Scientist: What surface does the binder cover on our target, large ribosomal subunit protein uL30m?

The target sequence is: MSFFKVTLIRSSIGMPQKKVGVLKALGLRKRMRTVFHKITPATAGQLMKVKELIALSTTDQKMTRREMHEKRQPPPGFVVEKSKFLRSEESSSS

The starting 84-residue minibinder is: SEEDREVAELMIAVIKSMQRFLQRLRRRRRRGGDAAIEERIRRQERRLRELRALRRRHQRRPSDDDVAAVARLFVDFIDDEDGQ

Computed backbone of the complex, before any changes:
Amino acid sequence: MSFFKVTLIRSSIGMPQKKVGVLKALGLRKRMRTVFHKITPATAGQLMKVKELIALSTTDQKMTRREMHEKRQPPPGFVVEKSKFLRSEESSSS
Amino acid sequence: SEEDREVAELMIAVIKSMQRFLQRLRRRRRRGGDAAIEERIRRQERRLRELRALRRRHQRRPSDDDVAAVARLFVDFIDDEDGQ
Repeated sequence: MSFFKVTLIRSSIGMPQKKVGVLKALGLRKRMRTVFHKITPATAGQLMKVKELIALSTTDQKMTRREMHEKRQPPPGFVVEKSKFLRSEESSSS
Repeated sequence: SEEDREVAELMIAVIKSMQRFLQRLRRRRRRGGDAAIEERIRRQERRLRELRALRRRHQRRPSDDDVAAVARLFVDFIDDEDGQ
């Protein structure tokens, strides 16, 4: 399921009350704030009314299969080299 | 169903908006078009064709994927229109 990713990129100061109300309903109260909304006709209609104030994209934010990266710790992933002093009988170089 | 009807209404509203933008692009082209305006017109014409086809498929057999498909076309359209 996809979501709208909406970022308010312009100030709503000086906008008609109708547009300000739409931004408030979307949860966009501060510039550069991002919210996610389910893709529905109602939400899309609201976004059309304020399209000049927002940056819009789609994403699978809600249930992206991110749990693998969250529960995965960066493993050390190194192997012990066990033959470090295998049989260097030592020969000092002079 | 009610949700399917709402999606169809969304498609209609987006189609209307896309047509108005395409009209504006075509007027600009008549005043002195370049490769950039031609490309924008071609993109918008493709988007409009795709959305109309999607609307026809939705009317016959609504799918959960229809909303996502409309949303992608809508986002691309808004982004292109805003790039003015």

Colleague: Its first and third helices cover a largely nonpolar patch: target P41, A44, L47 and M48 on a helix, I39 in a loop, and F4 and L56 on strands, with K51 at the edge. Nothing here is measured; both structures and outcomes are computed predictions.

Scientist: Does the F21W variant weaken or strengthen association with the target?

Colleague: Neither, in the prediction. In the first helix, binder F21 has no steady contact. Tryptophan reaches target M48 and K51, but contacts elsewhere are lost, perhaps offsetting that. The starting design remains our reference, the best so far.

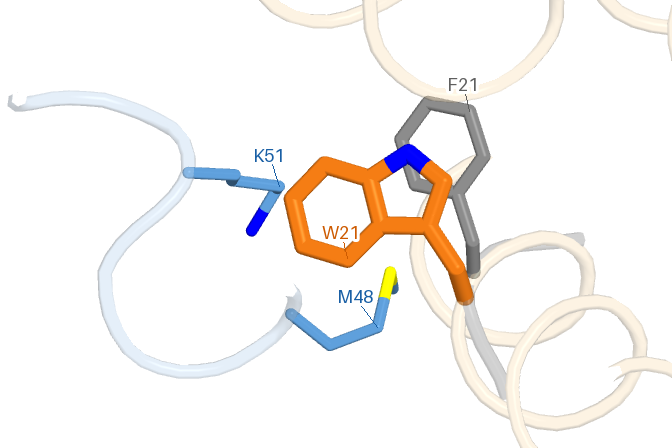
F21W beside target M48 and K51, old binder overlaid on the new pose, with the old side chain gray, the new orange and target residues blue. Dashes in these pictures mark polar contacts in a single prediction; the discussion ignores those that don't recur across predictions.

Scientist: If you tried V67I, A71L and I78V, what would you anticipate for binding?

Colleague: A predicted decline, with no reliable placement of the binder. In the reference, these third-helix residues meet target I39, F4 and K51. Larger side chains may crowd I39, but no swap is isolated.

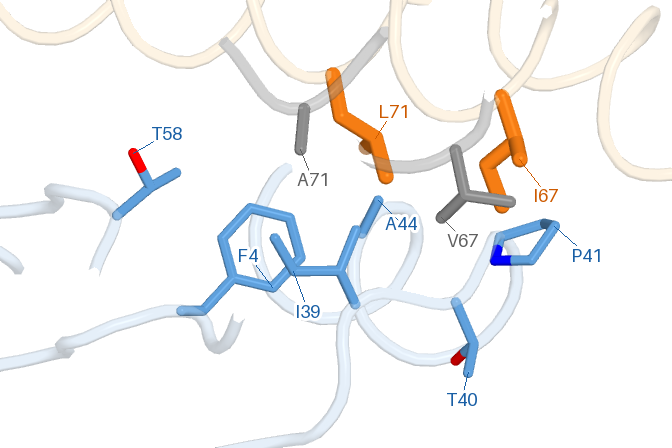
A71L and V67I near target F4, I39 and T58.

Scientist: Is the interaction likely to be reinforced by A13F and R72N?

Colleague: Yes, greatly, the model predicts. Binder A13 only grazes target M48, whereas phenylalanine covers A44, G45 and M48, plausibly because tiny alanine and glycine leave room for a ring. Binder R72 skims target S2 and T58, while asparagine hydrogen-bonds to T58. Either swap could contribute, and both enter the reference.

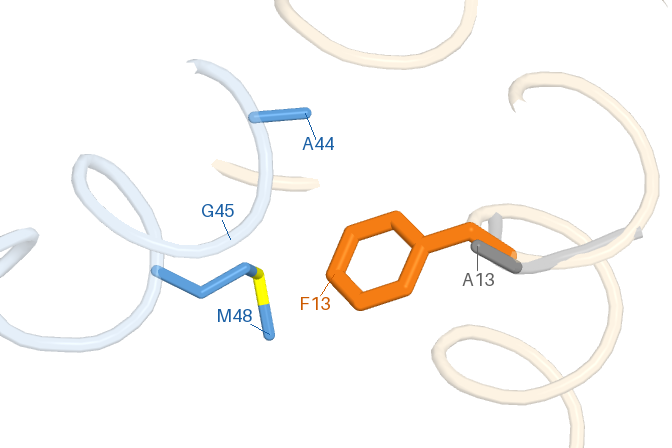
A13F beside target A44, G45 and M48, old binder overlaid on the new pose.

Scientist: How would F21W, V67L and N72D change engagement?

Colleague: They weaken predicted engagement sharply. Binder position 21 stays off the target, 67 still meets target I39, and 72 keeps its bond to target T58. Binder E6 loses target T40 and P41, but the contacts don't identify a culprit.

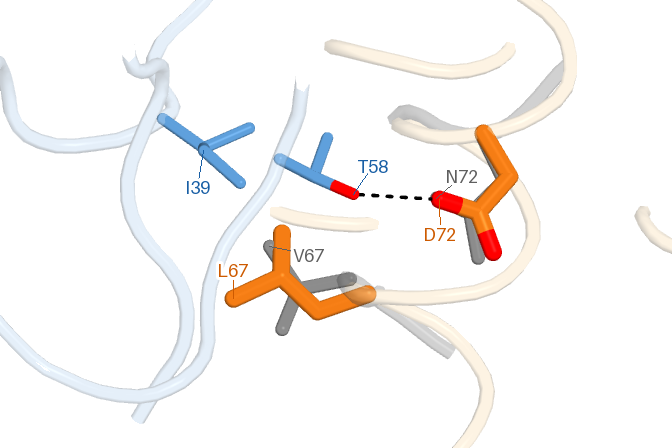
V67L and N72D with target I39 and T58.

Scientist: Do F13G and V75I weaken or strengthen association?

Colleague: They weaken it greatly in the model. Glycine gives up the ring's contacts with target A44, G45 and M48, and tends to destabilize helices. Isoleucine meets target L56 and S57 just as valine does, so I suspect F13G, without proof.

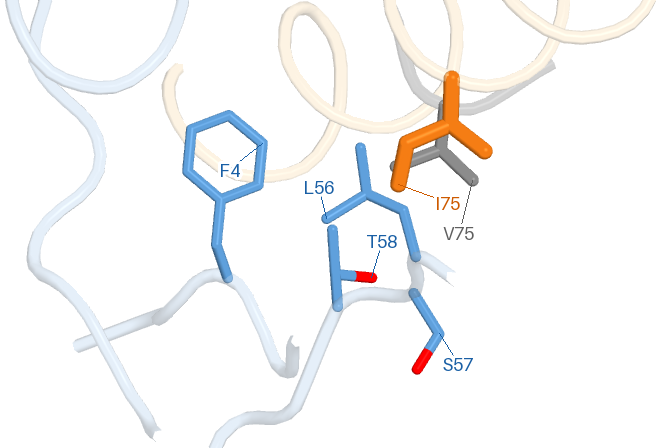
V75I near target F4, L56, S57 and T58.

Scientist: What would you anticipate from E9K and I78Y?

Colleague: Essentially no change in predicted binding. Binder position 9 only brushes target P41 with either charge. Tyrosine keeps isoleucine's contacts with target M48 and K51, adds L47, I54 and L56, and hydrogen-bonds to the L47 backbone. A ring evidently fits, but the reference stands.

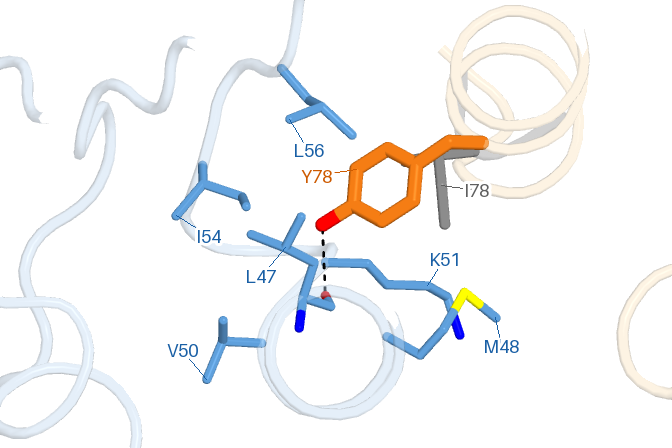
I78Y among target L47, M48, K51, I54 and L56.

Scientist: Are L10V and I78E likely to reinforce the interaction?

Colleague: No, they likely undermine it severely, and the model finds no convincing pose. Valine shortens the side chain resting on target P41, while glutamate puts charge where isoleucine meets target M48 and K51. Either could be costly.

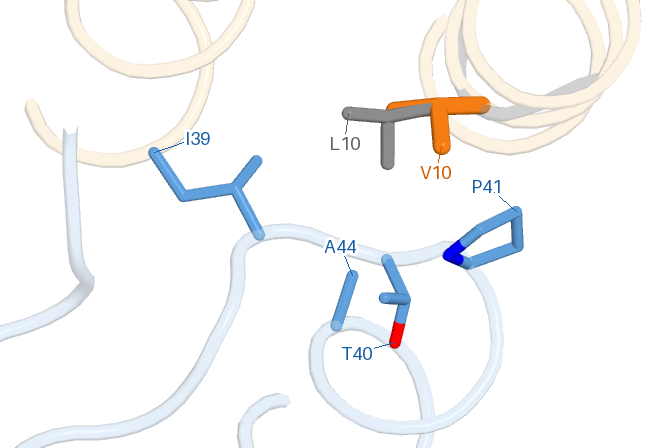
L10V near target I39, T40, P41 and A44, with the variant overlaid on the earlier pose.

Scientist: How would A71S change engagement?

Colleague: It weakens predicted engagement. Binder A71 sits against target I39, while serine only skims F4, I39 and T58. A hydroxyl probably suits this greasy spot poorly, and a new salt bridge from binder E6 to target K38 doesn't compensate.

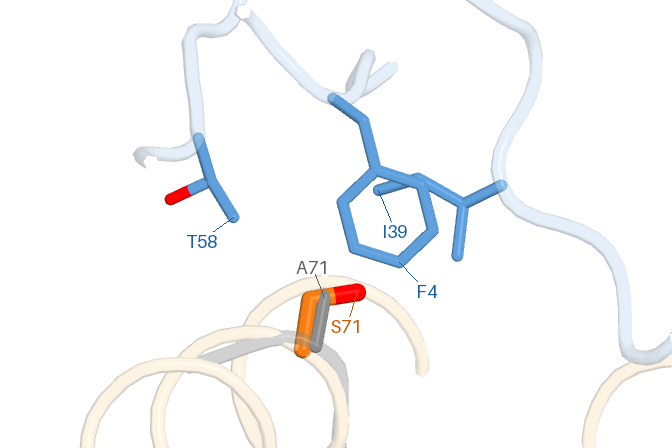
A71S beside target F4, I39 and T58.

Scientist: Do L10F and D34S weaken or strengthen association?

Colleague: They are predicted to weaken it greatly. Phenylalanine extends leucine's contact with target P41 to I39 and A44, but binder E6 loses target T40 and P41. Binder position 34, in a loop, makes no steady contact either way. The ring may disturb how the first helix sits, though it isn't tested alone.

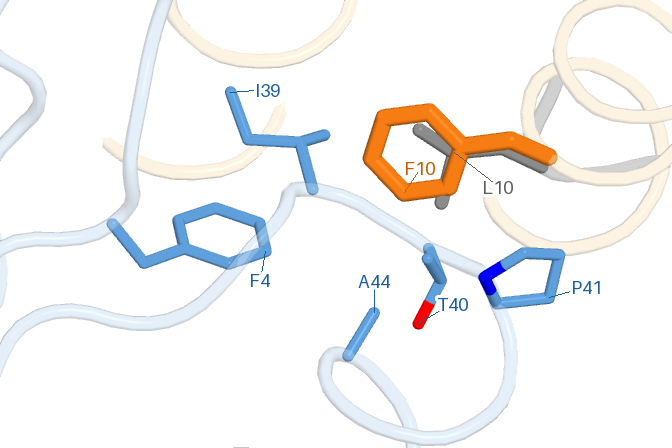
L10F near target I39, T40, P41 and A44.

Scientist: If you tried A71P and I78T, what would you expect?

Colleague: A steep predicted decline, with the binder in a different pose. Position 71 leaves target I39 and barely reaches K51, while 78 loses target M48 and K51. Proline may distort the third helix, and threonine offers less nonpolar surface.

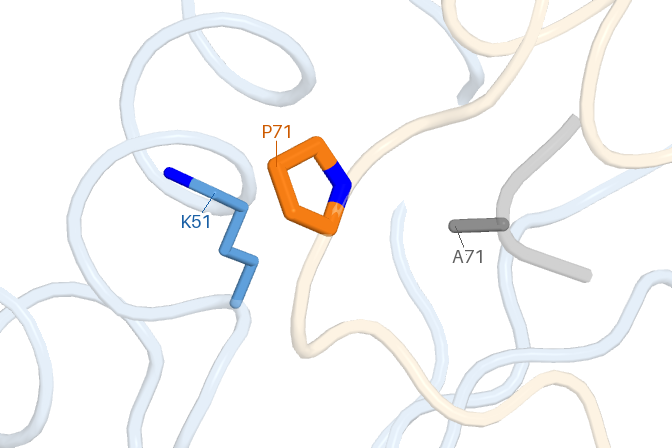
A71P with target K51, old binder overlaid on the new pose.

Scientist: Is V67T likely to reinforce the interaction?

Colleague: No, it is likely left as is. Threonine has nearly valine's shape and still rests on target I39, so this spot seems to tolerate a hydroxyl. The reference keeps valine.

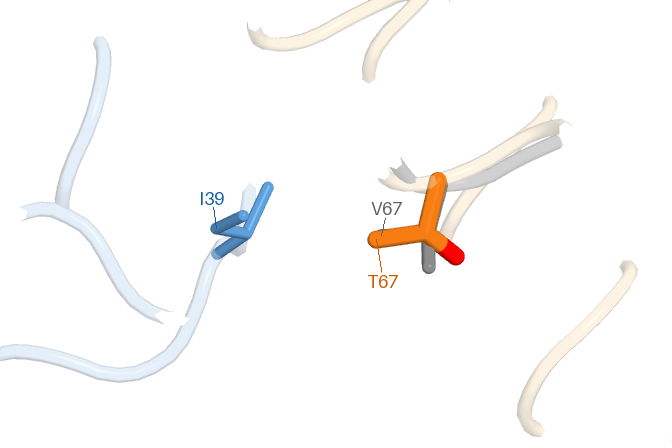
V67T beside target I39.

Scientist: How would E81M change engagement?

Colleague: It strengthens predicted engagement. Binder E81, in the third helix, forms a salt bridge with target K51. Methionine gives that up, but lies against both K51 and M48. Covering nonpolar surface, including lysine's hydrocarbon stem, seems worth more than this charge pair. This becomes the reference.

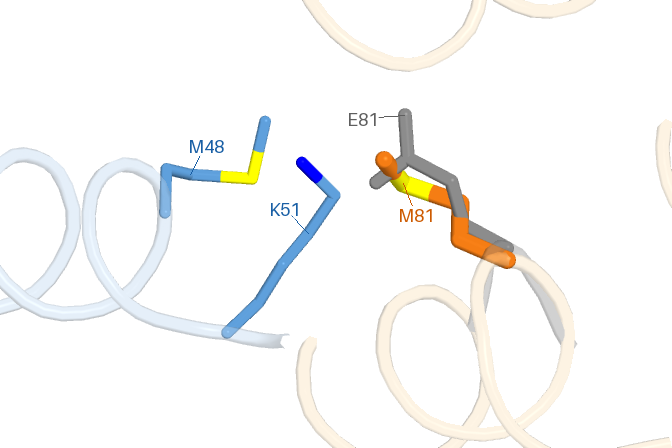
E81M beside target M48 and K51.

Scientist: Do E9F, N72D and F74I weaken or strengthen association?

Colleague: They weaken it greatly in the model. Binder F74 spans target F4, A44, L47, M48 and L56, but isoleucine retains only F4. Position 9 gains firmer contact with target P41, and 72 still bonds to target T58. Losing the central ring is a plausible cause, though N72D now appears in two poor variants.

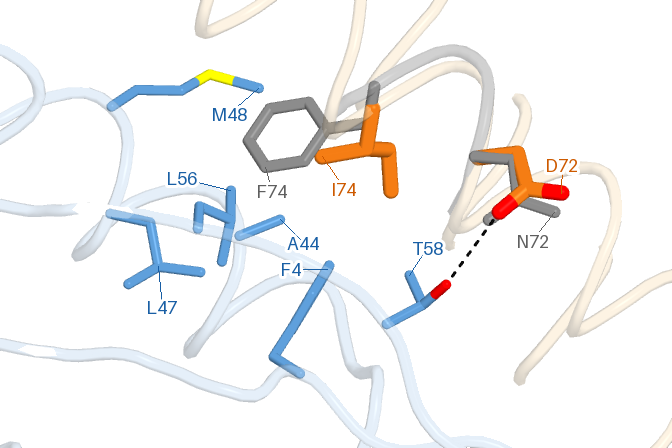
F74I and N72D with target F4, A44, L47, M48, L56 and T58.

Scientist: What would you anticipate from R40M, A68K and D82A?

Colleague: An improvement in predicted binding. Binder A68 barely reaches target S2, whereas lysine forms a salt bridge with target D60. Position 40, in the binder's second helix, stays off the interface, and 82 still only grazes target K51 and E52. The bridge is the visible explanation, but it isn't isolated. All three join the reference.

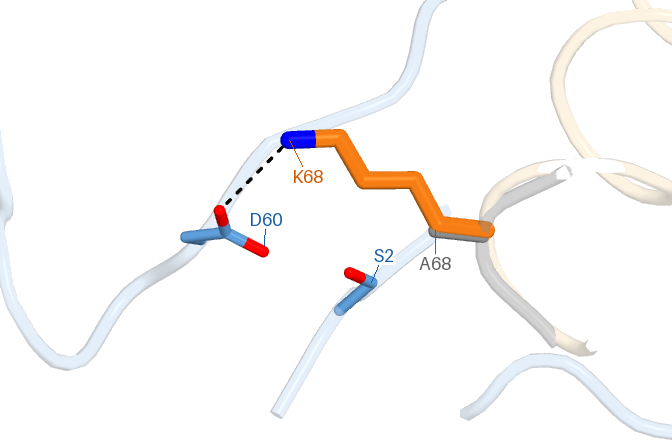
A68K near target S2 and D60.

Scientist: Is F77M likely to reinforce the interaction?

Colleague: No, predicted binding stays about the same. Methionine loosens the ring's contact with target M48, and binder F13 loses M48 too. Binder A71 and V75 regain target F4, perhaps compensating. We keep F77.

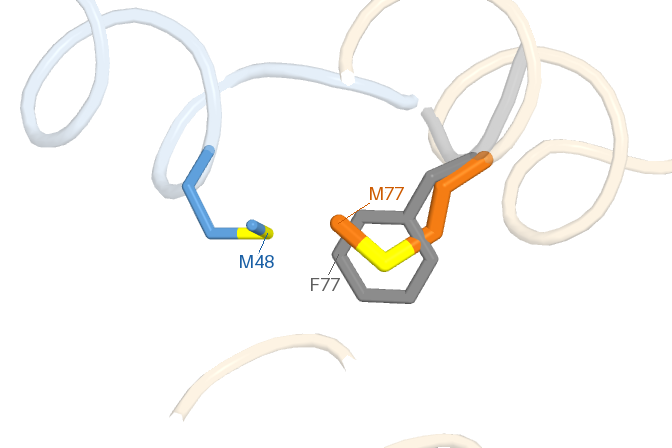
F77M beside target M48.

Scientist: How would E6F and V75Y change engagement?

Colleague: They weaken predicted engagement drastically, leaving no trustworthy pose. In the reference, binder E6 lies on target T40 and P41, and binder V75 on target L56 and S57. Either ring might be too bulky.

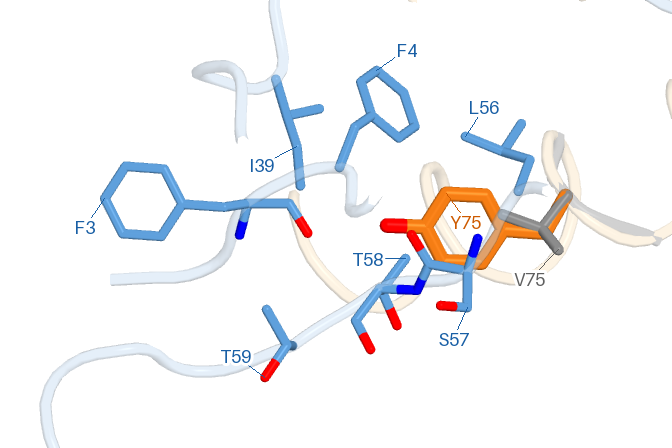
V75Y near target F4, L56, S57 and T58, with the variant overlaid on the earlier pose.

Scientist: Do K68N, F74I and M81D weaken or strengthen association?

Colleague: They weaken it, the model predicts. Asparagine loses the bridge to target D60, and isoleucine keeps only target M48 of the ring's partners. Aspartate pairs with target K51 but abandons M48. Each loss could contribute, so the reference stays.

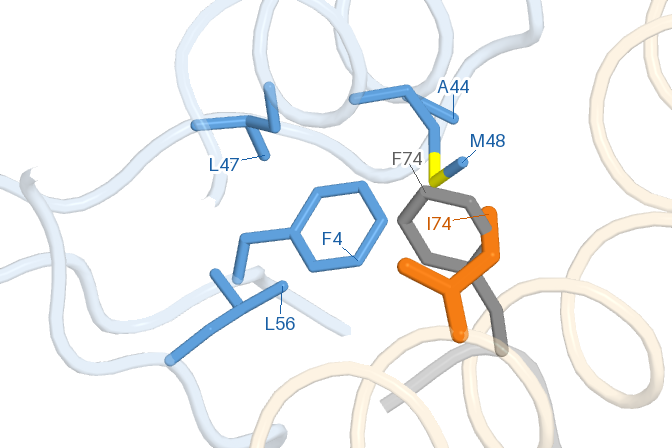
F74I near target F4, A44, L47, M48 and L56.

Scientist: Which design is best overall?

Colleague: The one carrying A13F, R40M, A68K, R72N, E81M and D82A. Its interface is confidently modelled, and its predicted binding is far better than the start's.

Its sequence is: SEEDREVAELMIFVIKSMQRFLQRLRRRRRRGGDAAIEEMIRRQERRLRELRALRRRHQRRPSDDDVKAVANLFVDFIDDMAGQ

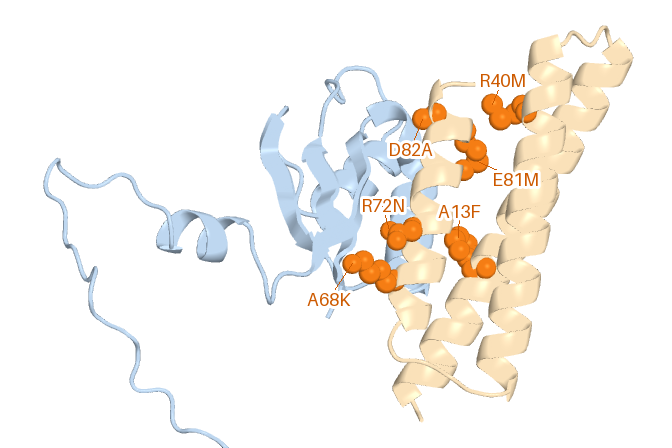
The final complex, target pale blue and binder pale orange, with side chains changed from the start as orange spheres.

Scientist: So what does this target want from a binder?

Colleague: The predictions favor nonpolar cover around target M48: binder F74 at the center, F13 over target A44 and G45, a sizeable side chain such as isoleucine or tyrosine at 78, and methionine rather than an acid at 81. Binder L10 rests on target P41, V75 on the target's strand, and small, nonpolar A71 on target I39. At the rim, the best design pairs binder K68 with target D60 and binder N72 with target T58, while binder positions 67 and 77 tolerate conservative swaps.

The predictions argue against serine at binder position 71. Less certainly, because these swaps come in groups, they disfavor losing the rings at 13 or 74, resizing 10, rings at 6 or 75, proline at 71, aspartate at 72, and glutamate or threonine at 78.